The target was Centromere protein X from Parabasalia.

Target sequence: MAEEAKFRTATIKAIIESALADQNDDQKLRIPPTTVELIAEYLRCVVVEATERAADVAGDEKVIDESHLEKILPQLLLDIA

Starting minibinder: MLSLEEVARRLEAAPSSSGSGSPAAEAARRMRAIMLGFYSGRDDEPEVMRFMAEFLKAQIENNPRLRRLVMQ

Modelled complex:
């Protein structure tokens, strides 16, 4: 089920443009569609991995909350760096 | 194993913290918002998009491979 979900392409393009706004003096940032797709997949993988790790920590709990995320995010961020 | 509906349900069942006590707690709050936006089909909410952009910016700054991918 998680592999069927994806971010909207327009959303990802806007996010990339925002993330790069301070770093690009040219102002005319052209983002190839393939780059948008790769970043969308990258972010999807981050979300799915966060979900899986948080669910593992939650075990039998019926809730995935911020405390679970606090536990897994430091290592997750190192793993995706 | 988990459906999109079930993940969204489990995320929504926990209240979001209203107090921002530490950097770790703030990071978790932001990630929860991103995850909820993703699984509920609302990734275009302004708060979700802002958190995602800030997350991506931080990753680009710390990850040369990701920077090359974006800047190619």
């Amino acid at each position: 089920m998680a592999e069927e979900a994806k971010f909207r392409t327009a959303t990802i393009k806007a996010i990339i443009e925002s993330a790069l706004a301070d770093q690009n003096d040219d102002q005319k940032l052209r983002i190839p569609p393939t780059t948008v797709e790769l970043i969308a997949e990258y972010l999807r993988c981050v979300v799915v991995e966060a979900t899986e790790r948080a669910a593992d920590v939650a075990g039998d709990e019926k809730v995935i909350d911020e405390s679970h995320l606090e536990k897994i995010l430091p290592q997750l961020l190192l793993d995706i760096a | 194993m988990l459906s999109l509906e079930e993940v969204a349900r489990r995320l929504e069942a926990a209240p979001s913290s209203s107090g921002s006590g530490s950097p770790a707690a703030e990071a978790a709050r932001r990630m929860r918002a991103i995850m909820l936006g993703f699984y509920s089909g609302r990734d275009d909410e302004p708060e979700v998009m802002r958190f995602m952009a800030e997350f991506l910016k931080a990753q680009i700054e710390n990850n040369p491979r990701l920077r090359r991918l974006v800047m190619q």

Nothing was measured at the bench; all structures and effects on binding were computed.

## Variant 1: positions 14, 28 and 49

Swapping the binder's alanine 14 to proline, alanine 28 to valine and methionine 49 to arginine was predicted to diminish binding, so the starting design remained the parent, the best design so far. Pro14 lost alanine's contact with target Asp65, while Val28 kept the same neighbours. Arg49 hydrogen-bonded to target Thr11 but brought a charge against the nonpolar Ile15. Either the lost contact or that charge may have been costly.

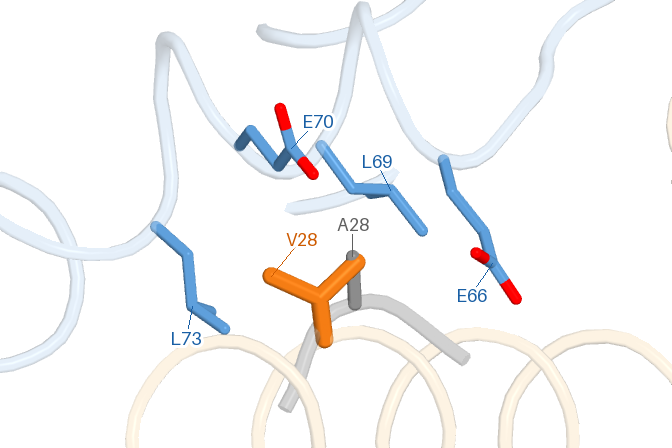
Alanine 28 to valine beside target Glu66, Leu69, Glu70 and Leu73, with the old side chain gray, the new orange and the target's residues blue. Throughout, dashed lines are the polar contacts of just the one model drawn; the text goes by what most predictions agree on, which may be fewer bonds.

## Variant 2: positions 24, 59 and 69

Together, alanine 24 to serine, glutamine 59 to asparagine and leucine 69 to glutamine were predicted to be deleterious and were dropped. Ser24 stayed peripheral, and Asn59 gained a hydrogen bond to target Tyr42. Binder Leu69 had rested against target Leu38 and Ile39, whereas the polar glutamine reached only Leu38. No single swap could be blamed.

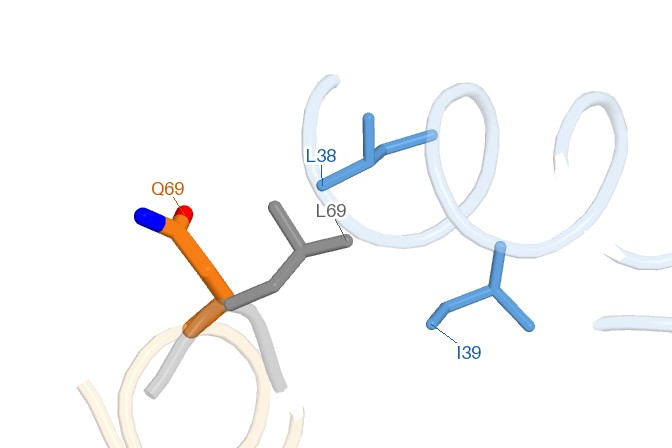
Leucine 69 to glutamine beside target Leu38 and Ile39.

## Variant 3: positions 16, 38 and 69

Serine 16 to valine, phenylalanine 38 to leucine and leucine 69 to lysine were predicted to be neutral, leaving the parent in place. Val16 could not make serine's hydrogen bond to target Glu66, and the smaller side chain at 38 lost target Arg44. Lys69 lost target Ile39 just as glutamine had, so that loss alone probably did not explain variant 2.

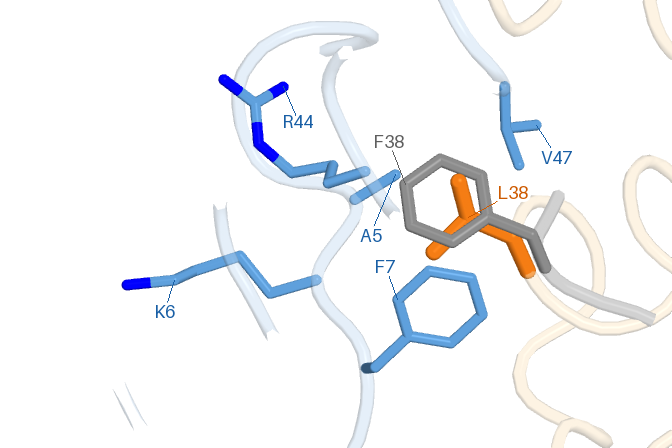
Phenylalanine 38 to leucine beside target Ala5, Lys6, Phe7, Arg44 and Val47.

## Variant 4: position 63

Asparagine 63 to aspartate left predicted binding about the same and was not kept. Asparagine had touched target Ala81 and hydrogen-bonded to the backbone of Ile80. Aspartate, which lacks a side-chain donor, did neither, suggesting that this hold on the target's C-terminus was dispensable.

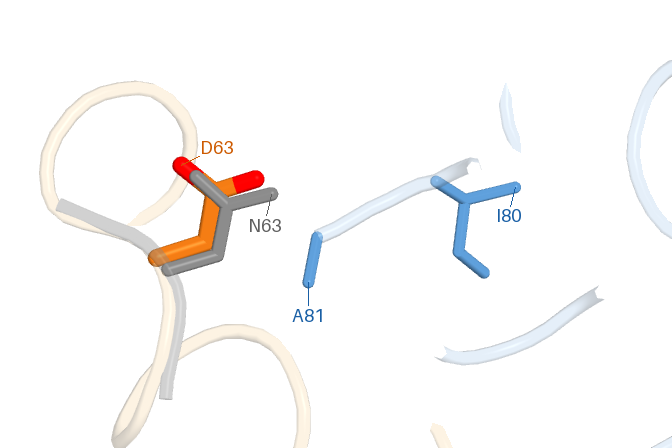
Asparagine 63 to aspartate beside target Ile80 and Ala81.

## Variant 5: positions 38, 49 and 52

Combining phenylalanine 38 to tyrosine, methionine 49 to isoleucine and methionine 52 to glycine was predicted to boost binding, and this variant became the parent. Tyr38 preserved the ring's contacts and added a hydrogen bond to the backbone of target Ala5. Position 49 shifted from target Thr11 to Ala14 and Ile15, a nonpolar patch suited to isoleucine.

Gly52 gave up packing against target Phe7 and Ile15, but binder Ile34 now reached Phe7. Removing bulk may have let the helices settle differently, although the three contributions could not be separated.

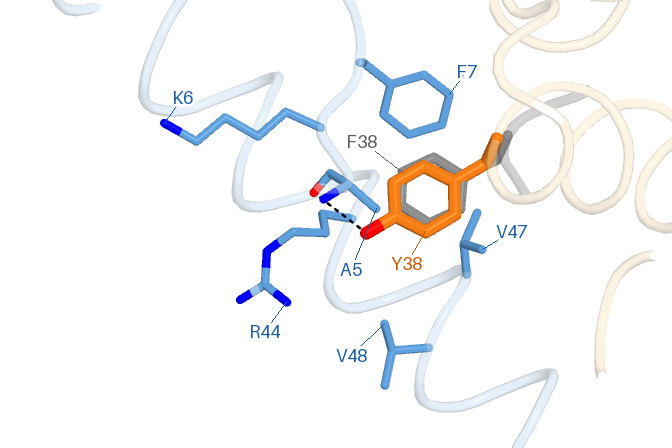
Phenylalanine 38 to tyrosine beside target Ala5, Lys6, Phe7, Arg44 and Val47.

## Variant 6: position 43

On its own, aspartate 43 to alanine was predicted to be deleterious, and the parent stood. Aspartate had formed a salt bridge with target Arg8 and hydrogen bonds with the Arg8 backbone and Thr11. Alanine retained only a contact with target Phe7, and binder Gly41 also lost its bond to Arg8. The carboxylate apparently anchored this binder loop.

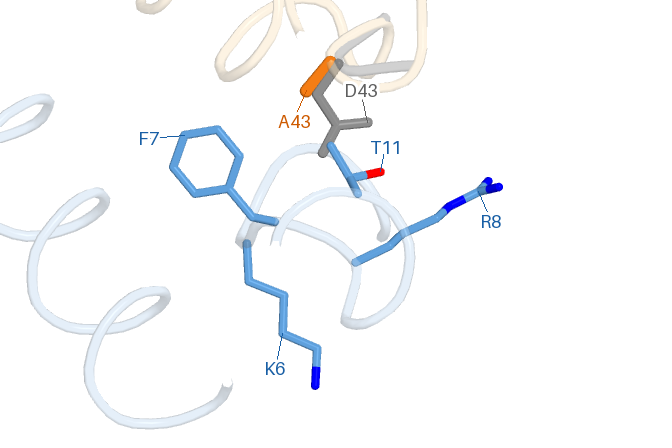
Aspartate 43 to alanine beside target Lys6, Phe7, Arg8 and Thr11.

## Variant 7: positions 25, 31 and 71

For alanine 25 to tyrosine, methionine 31 to valine and methionine 71 to glutamine, the prediction was neutral, and none was retained. Tyr25 made fuller contact than alanine with target Glu66 and Glu70, Val31 still met target Leu73, and Gln71 let go of target Leu20. Gains and losses may have cancelled.

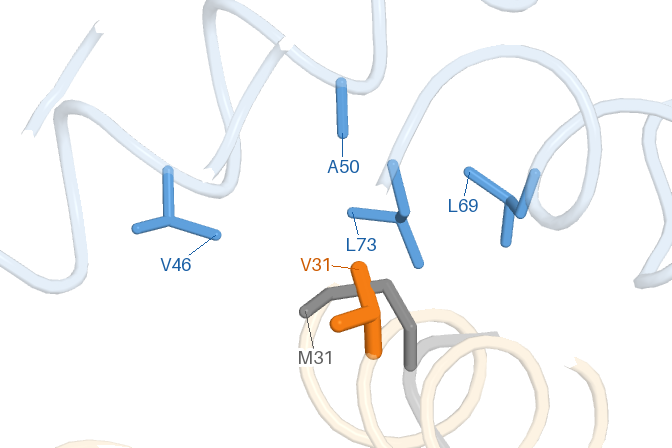
Methionine 31 to valine beside target Val46, Ala50, Leu69 and Leu73.

## Variant 8: positions 2 and 69

Leucine 2 to phenylalanine with leucine 69 to methionine made little difference to predicted binding, so the parent stayed. Leu2 had only grazed target Ala55, and phenylalanine found no lasting partner. Met69 lay against target Leu38 as leucine had, one nonpolar side chain standing in for another.

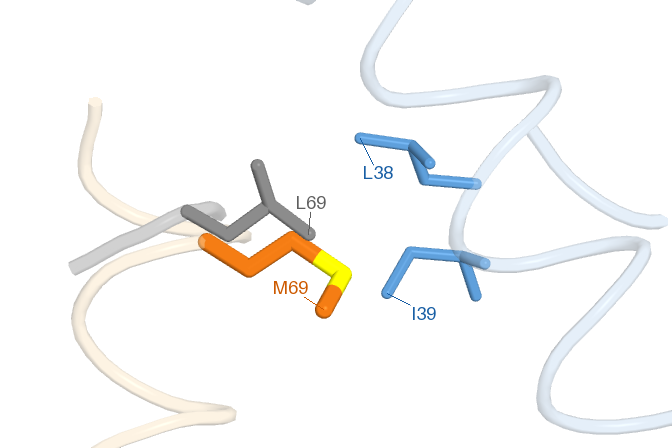
Leucine 69 to methionine beside target Leu38 and Ile39.

## Variant 9: positions 4 and 16

Leucine 4 to arginine and serine 16 to lysine were jointly predicted to be beneficial, and both entered the parent. Arg4 kept leucine's contact with target Ala5, while Lys16 lost serine's hydrogen bond to target Glu66. The contacts did not explain the gain. Added positive charge may have complemented the target's Glu3, Glu4 and Glu66, though no new salt bridge appeared.

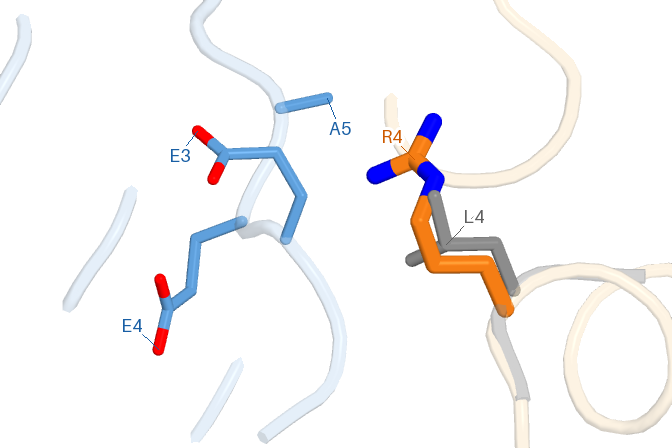
Leucine 4 to arginine beside target Glu3, Glu4 and Ala5.

## Variant 10: positions 13 and 43

Pairing alanine 13 to methionine with aspartate 43 to lysine was predicted to diminish binding, and both were discarded. Position 13 remained marginal. Lys43 held none of aspartate's contacts, and binder Gly41 again lost its bond to target Arg8. Lysine would be expected to repel that arginine, and variant 6 made this swap the likelier cause.

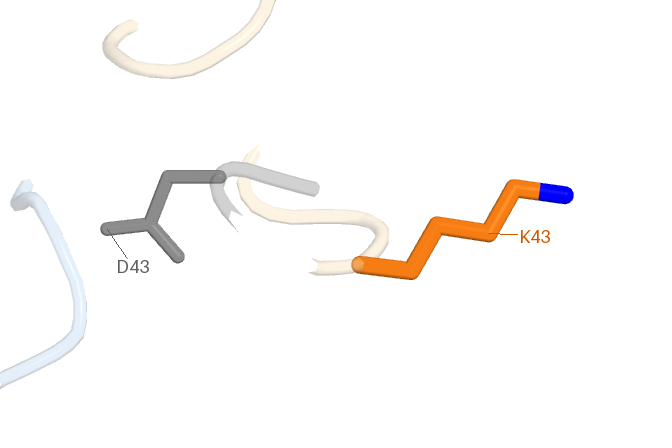
Aspartate 43 to lysine, with the old binder laid onto the new pose.

## Variant 11: position 24

Alanine 24 to valine was predicted to be neutral and was not adopted. Alanine had only brushed target Glu70, whereas the larger valine leaned on both Glu70 and Pro74. Extra contact at this edge seemed to be worth little.

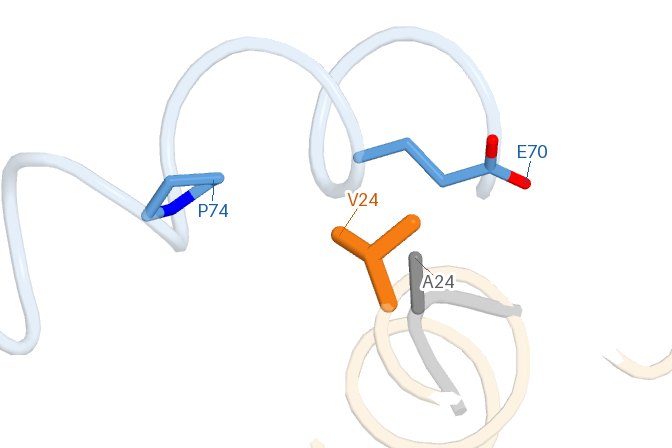
Alanine 24 to valine beside target Glu70 and Pro74.

## Variant 12: positions 31 and 56

Methionine 31 to arginine with leucine 56 to valine was predicted to be strongly deleterious, so the parent was kept. Met31 had touched target Ala50, Leu69 and Leu73, but arginine reached only Leu73. Leu56 had nestled among target Ile15, Ile16, Ala19 and Ile39, and the shorter valine lost Ile16 and Ile39. Both swaps plausibly spoiled hydrophobic packing, one by adding charge and the other by leaving a gap.

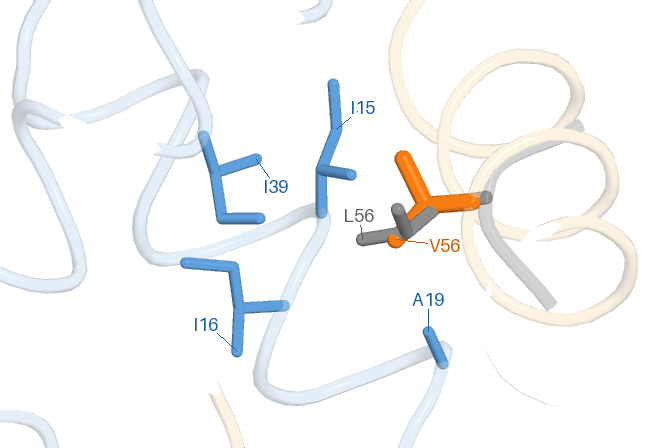
Leucine 56 to valine beside target Ile15, Ile16, Ala19 and Ile39.

## Variant 13: positions 27 and 44

With alanine 27 to threonine and aspartate 44 to glutamine, predicted binding hardly moved, and neither was kept. Thr27 only skimmed target Leu73 and Leu77. Gln44 still touched target Arg8 but lost aspartate's salt bridge, suggesting that this acid mattered less than binder Asp43.

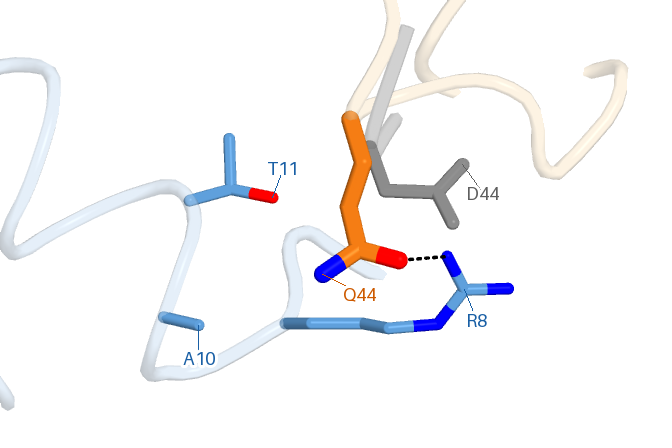
Aspartate 44 to glutamine beside target Arg8, Ala10 and Thr11.

## Variant 14: position 1

The single swap of methionine 1 to serine was predicted to boost binding and gave a new parent. Neither residue made lasting contact with the target, so the contacts offered no explanation.

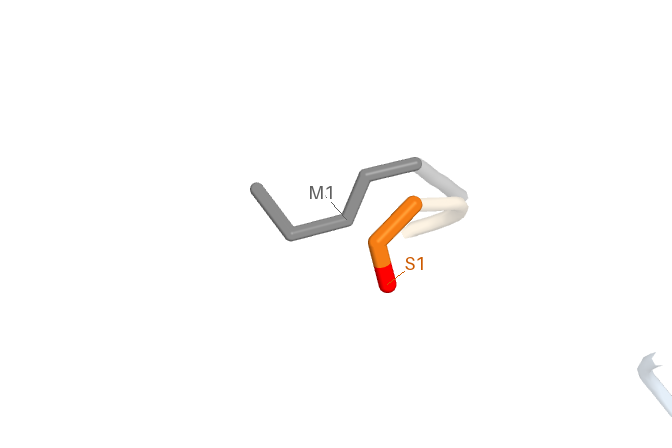
Methionine 1 to serine, with no target residue close enough to draw.

## Variant 15: positions 13, 39 and 56

Alanine 13 to valine, tyrosine 39 to lysine and leucine 56 to tyrosine were predicted to diminish binding sharply and were rejected. Val13 stayed at the fringe. Tyr39 had lain against target Val47 and Thr51 and hydrogen-bonded to the latter, and lysine lost all of this. Tyr56, like valine before it, lost target Ile16 and Ile39, perhaps because it was too bulky for the pocket. Either 39 or 56, or both, could have been responsible.

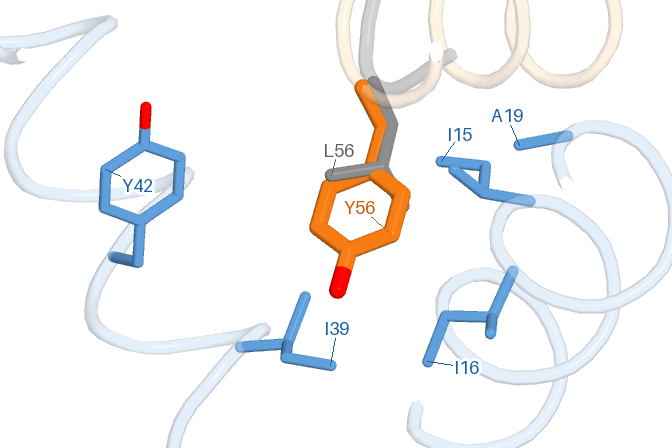
Leucine 56 to tyrosine beside target Ile15, Ile16, Ala19, Ile39 and Tyr42.

## Variant 16: position 38

Tyrosine 38 to serine was predicted to be neutral, and the parent was unchanged. Serine lost target Ala5, Arg44 and Val47, but kept Phe7 and hydrogen-bonded to the backbone of Lys6. Binder Tyr39 also lost target Thr51. New contacts between the two chains' N-termini may have compensated; in any case, a ring at 38 appeared unnecessary.

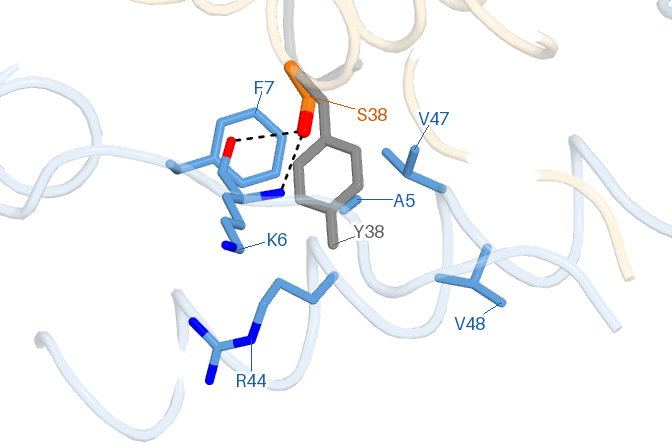
Tyrosine 38 to serine beside target Ala5, Lys6, Phe7, Arg44 and Val47.

## The final design

The best design was variant 14, which carried Ser1, Arg4, Lys16, Tyr38, Ile49 and Gly52. It was predicted to bind far better than the start, with a confidently modelled interface.

Final sequence: SLSREEVARRLEAAPKSSGSGSPAAEAARRMRAIMLGYYSGRDDEPEVIRFGAEFLKAQIENNPRLRRLVMQ

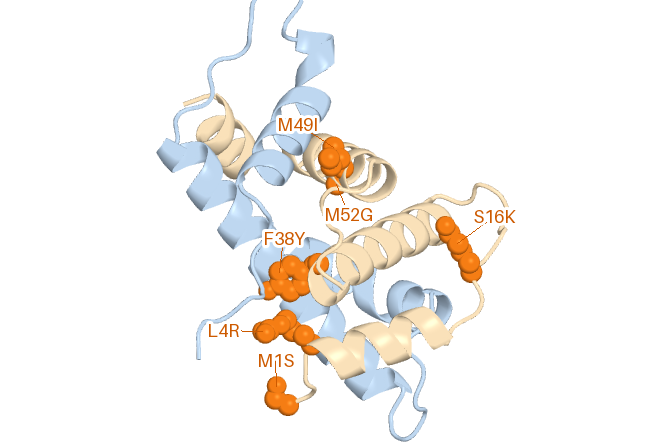
The final complex, with the target pale blue, the binder pale orange and side chains that differ from the start as orange spheres.

The predictions favored a hydrophobic binder face with an acidic anchor. The clearest preference was for aspartate at 43, facing target Arg8. Combined swaps pointed to leucine at 56 against target Ile16 and Ile39, nonpolar side chains at 31 and 49, and tyrosine at 39. Glycine at 52 and positive charges at 4 and 16 were favored only in combination. Binder Met35 and Phe55 also packed against nonpolar target surface, and Arg10 paired backbones with target Ile64, but these were never varied.

Binder positions 24, 38, 44 and 63 tolerated change, and extra contacts at the edge did not reliably help. The predictions argued against removing or reversing the charge at 43 and, less directly, against positive charges at 31, 39 or 49 or a side chain smaller or bulkier than leucine at 56.